# Designing a minibinder for an OB-fold protein from Terrisporobacter

A phenylalanine on a helix near the target's N-terminus is the most distinctive residue of this site, with side chains from the binder's first and third helices gathered around its ring. The target is an OB-fold protein from Terrisporobacter, possibly a single domain of it, and the binder is a three-helix design of 69 residues.

Target sequence: MFIVLIFISDIFSLSKNVKIEIDVDKLLDAYKKSEYWSDKKYEGKYIKLKAIIWHIDLDEKNNTLSIKLKGNDTYKLEATAYDITPRCIEYIENMYEGKDITIYGNFDREENKFIIYMRYFK

Starting binder: SPPPSPEEIEREQEELLAESAQIFREEPEAEPRLAELVEKAGRNPAAIMWAMSSFIFSVKLERRRAAQQ

Every structure and binding outcome here comes from computation, not measurement. Each candidate mutates the baseline, the best binder so far, and is compared with it.

## The first helix and the loop before the third

Problem: How does I9Y+Q13F+F24W, all in the first helix, affect predicted binding?

Solution: Predicted affinity decreases. In the baseline, binder Ile9 lies against target Asn17 and Tyr46, binder Gln13 hydrogen-bonds to that asparagine, and binder Phe24 covers target Phe2, Val4 and Leu5. The larger rings may crowd this face, but the candidate has no reliable pose to inspect.

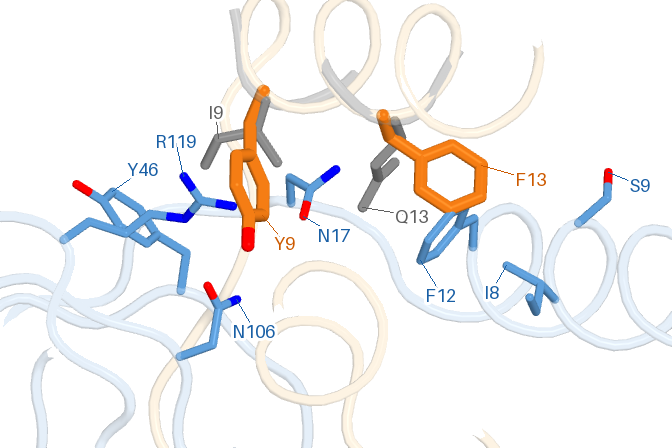
I9Y and Q13F overlaid on the earlier pose near target Phe12, Asn17 and Tyr46, with old side chains gray, new ones orange and target residues blue. Only one of the repeated predictions is pictured each time, with dashes for its possible hydrogen bonds; a bond that most other predictions lack is treated as absent in the text.

Problem: What happens with L17M+N44H, in the first helix and the loop before the third?

Solution: Predicted affinity increases greatly, and this becomes the baseline. Binder Met17 keeps leucine's contacts with target Leu5, Ile8, Ser9 and Phe12, where a flexible nonpolar chain plausibly fits well. Binder His44 gives up asparagine's hydrogen bond to the target's Phe107 backbone and rests on target Asn106 and Tyr117. Binder Glu12, Lys40 and Ala46 gain polar links to target Tyr120, Asp83 and Asn106, respectively, while the binder's N-terminus loses hydrogen bonds. Neither mutation can take sole credit.

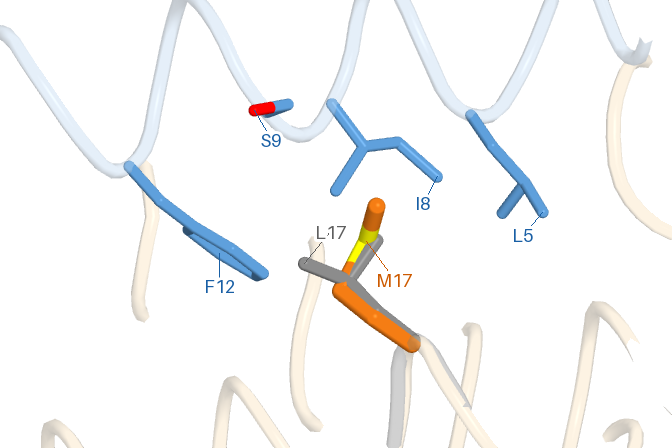
L17M beside target Leu5, Ile8, Ser9 and Phe12, with the old binder overlaid on the new pose.

## The third helix and its neighbours

Problem: How does Q13E+S54F, in the first and third helices, fare?

Solution: The predicted loss is large, and no dependable pose emerges. In the baseline, binder Gln13 touches target Phe12 and binder Ser54 touches target Asp83. A charge beside the ring, or a bulky ring beside the acid, could be unwelcome.

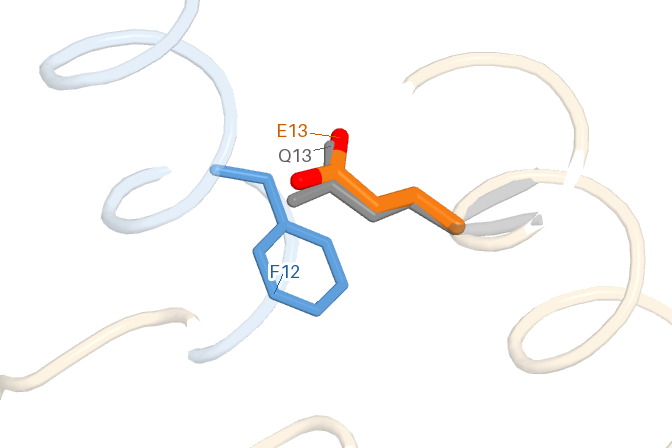
Q13E overlaid on the earlier pose beside target Phe12.

Problem: What follows from P3W+P6E+W50F, spanning the N-terminal loop and the first and third helices?

Solution: The combination is expected to hurt. Binder Trp3 keeps proline's contact with target Tyr104 and adds Lys19, Ile47 and Lys48, while binder Glu6 moves from target Lys19 to Asn17 and Val18. Binder Phe50 still meets target Ala81, Ile84, Cys88 and Arg119 but lacks tryptophan's ring NH. The lost hydrogen bond to the target's Met118 backbone may contribute.

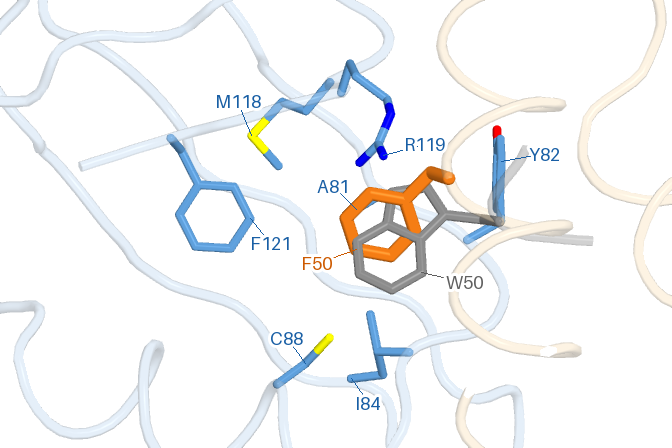
W50F among target Ala81, Ile84, Cys88, Met118 and Arg119.

Problem: What does E12I+K40V+G42W do, across the first two helices and the following loop?

Solution: It is predicted to be very damaging. The new nonpolar side chains cannot replace the salt bridges from binder Glu12 to target Arg119 and binder Lys40 to target Asp83. Tryptophan also adds bulk where binder Gly42 only grazes target Phe7. With no trustworthy pose, these causes remain guesses.

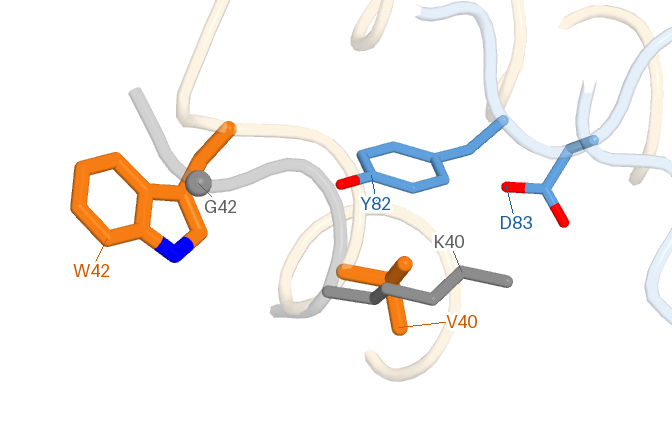
G42W and K40V overlaid on the earlier pose, with target Tyr82 and Asp83.

## The two N-termini

Problem: How does predicted affinity respond to P3V+F24Y+G42Q, in two loops and the first helix?

Solution: It decreases sharply, leaving the pose uncertain. Valine replaces a proline that rests on target Tyr104, and glutamine replaces the flexible loop glycine. Binder Tyr24 brings a hydroxyl that may suit the oily patch of target Phe2, Val4 and Leu5 poorly.

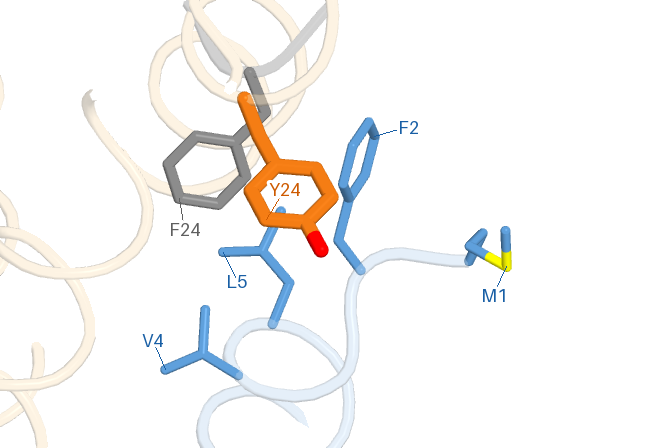
F24Y overlaid on the earlier pose beside target Phe2, Val4 and Leu5.

Problem: Where does E12H+F24H+S54R, in the first and third helices, leave the design?

Solution: A large predicted loss results, without a credible pose. Binder His12 lacks the negative charge that pairs with target Arg119, and binder His24 offers a polar ring to the oily patch. Binder Arg54 could in principle pair with target Asp83, but nothing shows that it does.

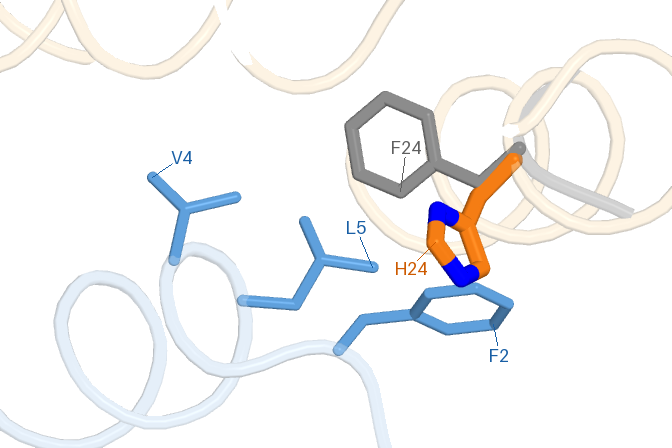
F24H overlaid on the earlier pose near target Phe2, Val4 and Leu5.

Problem: What is the effect of P3W+F24M+K40R, in the N-terminal loop and the first two helices?

Solution: The predicted gain is large, and all three mutations enter the baseline. Where proline reaches only target Tyr104, binder Trp3 spreads over Lys48, Thr102, Tyr104, Tyr120, Phe121 and Lys122. Aromatic rings and lysine stems plausibly suit its broad face. Binder Met24 retains the oily patch, and binder Arg40 retains the salt bridge to target Asp83. P3W also appears in an earlier predicted loss, so any benefit seems to depend on its companions.

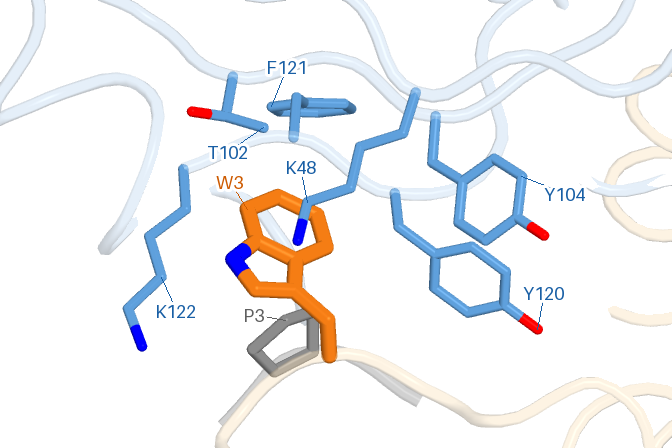
P3W against target Lys48, Thr102, Tyr104, Tyr120, Phe121 and Lys122.

## The second and third helices

Problem: What comes of A46L+F57L, both in the third helix?

Solution: The pair is expected to hurt considerably. Binder Ala46 makes backbone hydrogen bonds to target Tyr46 and Asn106; leucine loses them and lies against target Met118 and Arg119 in a shifted pose. The space may be too tight for it. Binder Leu57 also gives up phenylalanine's contacts with target Thr85 and Pro86.

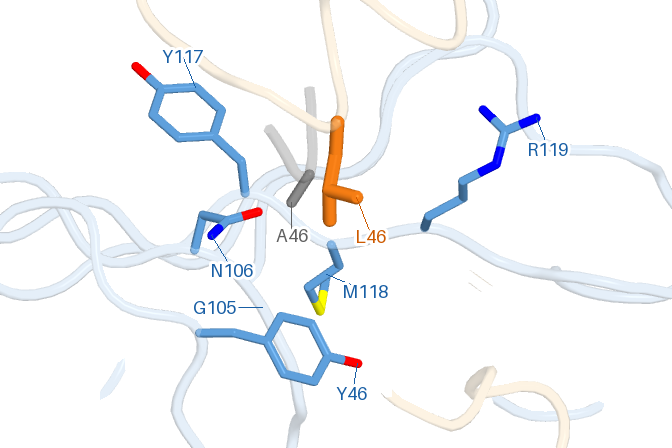
A46L near target Tyr46, Asn106, Met118 and Arg119.

Problem: How does Q13E+W50F, in the first and third helices, compare?

Solution: Predicted affinity decreases steeply. Binder Glu13 gains a salt bridge to target Lys16, but binder Phe50 leaves tryptophan's pocket and its hydrogen bond, touching only target Asp83. Binder Trp3 also loses target Lys48 and Thr102. The new charge pair apparently cannot compensate.

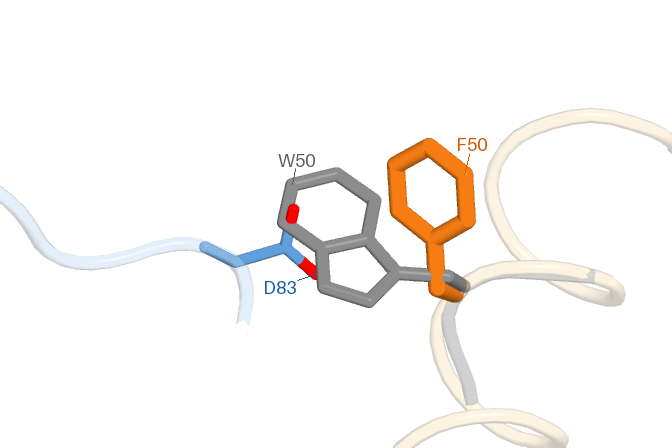
W50F near target Asp83, with the old binder overlaid on the new pose.

Problem: What does the prediction make of E31L+R43H, in the second helix and the following loop?

Solution: It rates the pair as highly damaging. Binder Leu31 keeps target Val4 but loses glutamate's contact with Phe2, while binder His43 keeps target Ile11 and adds Phe7. Binder Ala35 slips off target Val4, and binder Trp3 off target Phe121. These modest changes do not readily explain so large a drop.

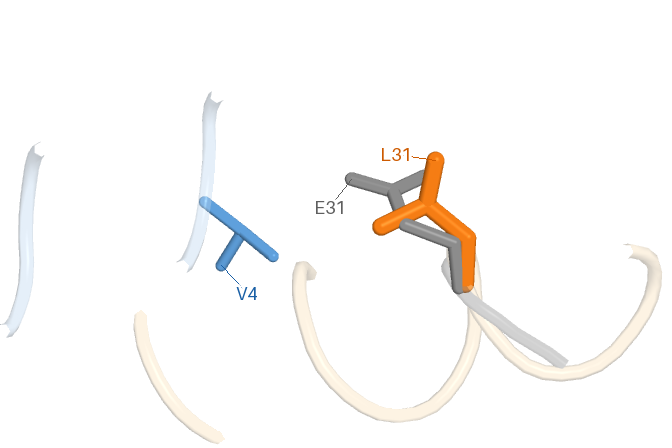
E31L beside target Val4, with the old binder overlaid on the new pose.

## The first helix's opening turns

Problem: How does P6E+E10Q+W50F, in the first and third helices, turn out?

Solution: There is a heavy predicted loss. Binder Glu6 trades proline's contact with target Lys19 for Asn17, and binder Gln10 loses glutamate's faint touch on target Lys16. Binder Phe50 stays in the pocket but loses target Cys88 and the Met118 hydrogen bond, again suggesting that tryptophan fits better.

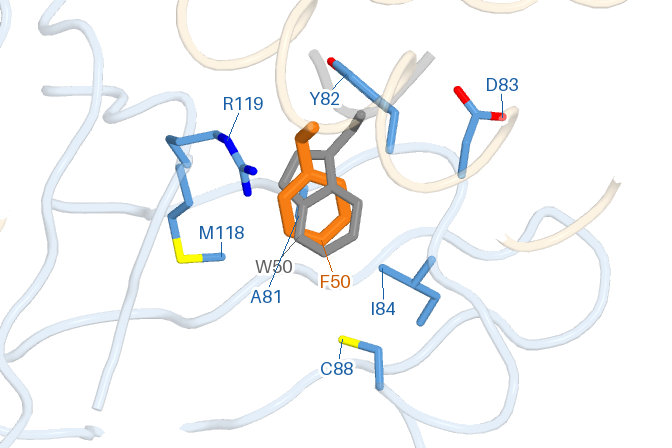
W50F with target Ala81, Ile84, Cys88, Met118 and Arg119.

Problem: What happens when E10D+S54A shortens side chains in the first and third helices?

Solution: Predicted affinity decreases markedly. Binder Asp10 lies closer against target Lys16, but binder Ala54 loses serine's contact with target Asp83. Binder Ile9 also moves from target Tyr104 and Tyr120 toward Arg119. Small mutations may thus disturb packing elsewhere, though it is unclear which is responsible.

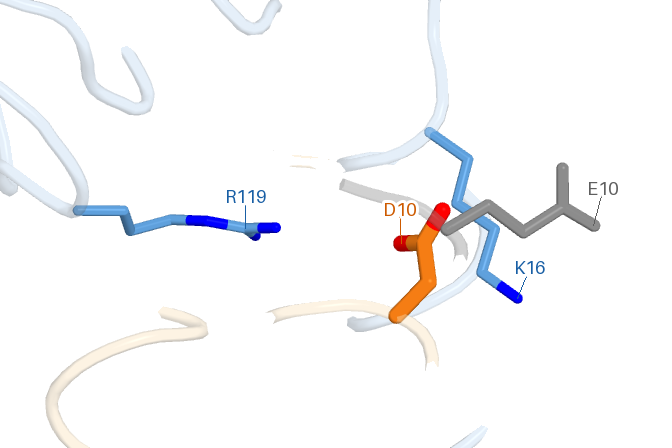
E10D with target Lys16 and Arg119.

Problem: What is the result of P6E+E10Q+F57Y, in the first and third helices?

Solution: This set is expected to hurt. Binder Glu6 only brushes target Asn17 and Lys19, binder Gln10 has no lasting contact, and binder Tyr57 keeps target Pro86 but loses Thr85. The drop is smaller than with P6E+E10Q+W50F, suggesting that W50F costs more than F57Y in this setting.

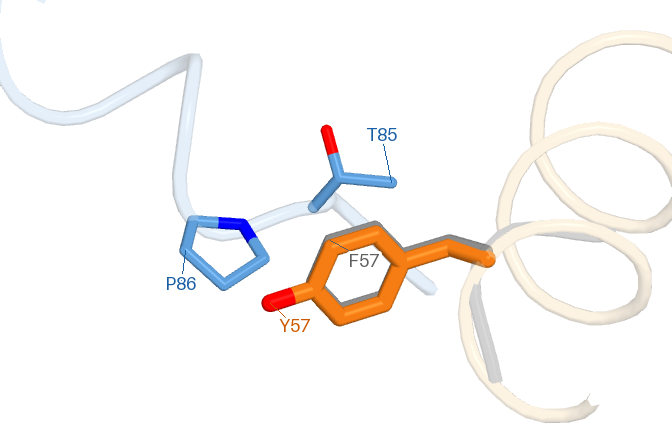
F57Y beside target Thr85 and Pro86.

Problem: How does P6A+I9V+R40I, in the first two helices, affect the design?

Solution: The predicted damage is severe, and the pose cannot be trusted. Smaller side chains may weaken the packing of binder Pro6 on target Lys19, and of binder Ile9 on target Lys19, Tyr104 and Tyr120. Binder Ile40 cannot form the salt bridge to target Asp83.

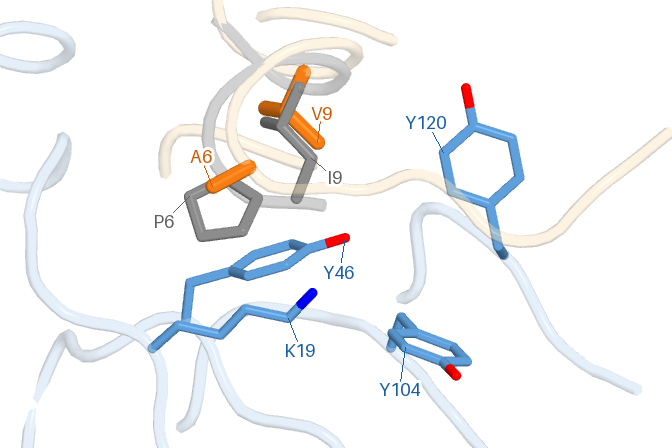
I9V and P6A overlaid on the earlier pose near target Lys19, Tyr46, Tyr104 and Tyr120.

## The target's N-terminal helix and its strands

Problem: What does M24W+V38F, in the first two helices, do to predicted affinity?

Solution: It decreases greatly, and no convincing pose appears. In the baseline, binder Met24 covers the oily patch while binder Val38 sits against target Val4, Phe7 and Ile8. Large rings at both positions may overfill the space around the target's helix.

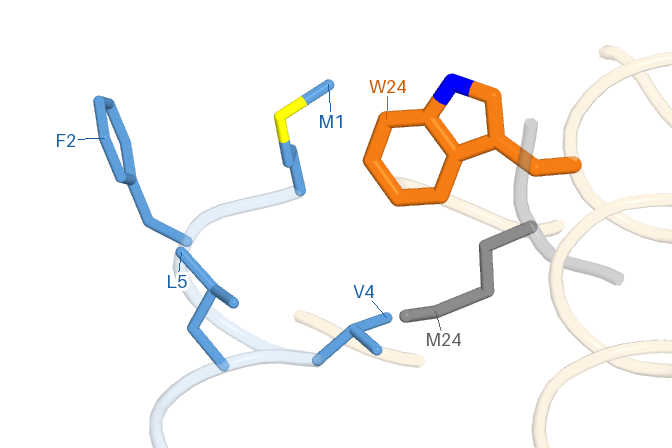
M24W overlaid on the earlier pose near target Phe2, Val4 and Leu5.

Problem: What follows from W3P+W50H, in the N-terminal loop and the third helix?

Solution: A major predicted loss follows. The pose shifts, binder Pro3 keeps only target Tyr120, and binder His50 leaves the pocket to skim target Asp83. The salt bridge from binder Glu12 to target Arg119 disappears too. Losing both tryptophans probably removes much of the packing that positions the binder.

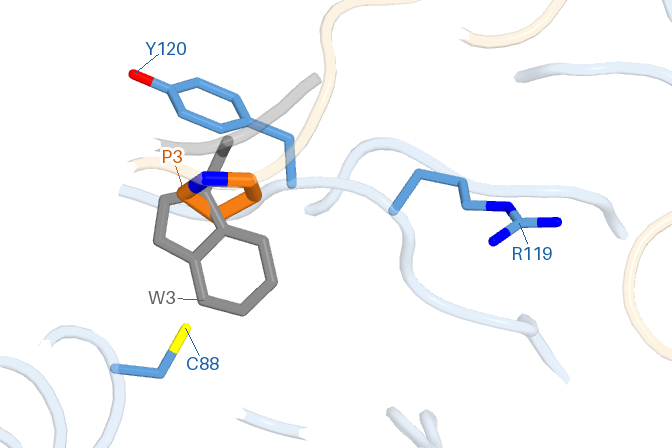
W3P with target Cys88, Arg119 and Tyr120, the old binder overlaid on the new pose.

## The whole interface

The best design carries P3W+L17M+F24M+K40R+N44H. It has a confidently modelled interface and a large predicted gain over the start.

Final binder: SPWPSPEEIEREQEELMAESAQIMREEPEAEPRLAELVERAGRHPAAIMWAMSSFIFSVKLERRRAAQQ

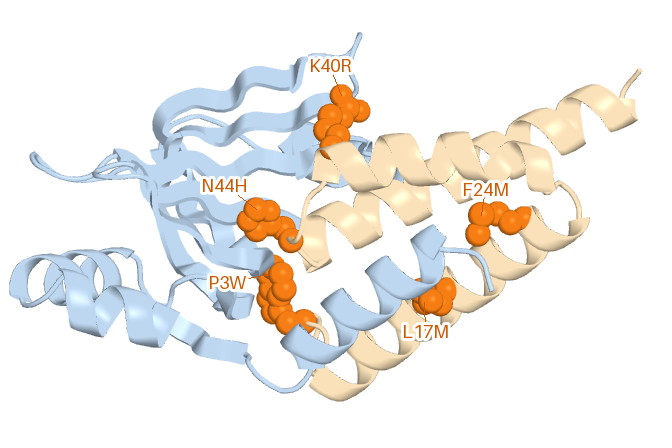
The final complex, with the target pale blue, the binder pale orange and side chains that differ from the start as orange spheres.

Because mutations always come in groups, preferences at single positions are inferences. The predictions favor nonpolar cover for the target's N-terminal region: binder Met17, Ile48, Met49 and Met52 around target Phe12, binder Met24 on target Phe2, Val4 and Leu5, and a compact binder Val38 beside target Phe7.

They also favor broad rings at binder Trp3, against target Tyr104 and Tyr120, and Trp50, which packs in its pocket and hydrogen-bonds to the target's Met118 backbone. Binder Ile9 and Phe57 extend the packing. The favored polar arrangement is an acid at binder position 12 for target Arg119, a base at 40 for target Asp83, histidine at 44 near target Asp108, and a small Ala46 whose backbone can reach target Tyr46 and Asn106.

The predictions argue against designs that remove either salt bridge, replace binder Trp50, enlarge binder Ala46, or put tryptophan, tyrosine or histidine at binder position 24.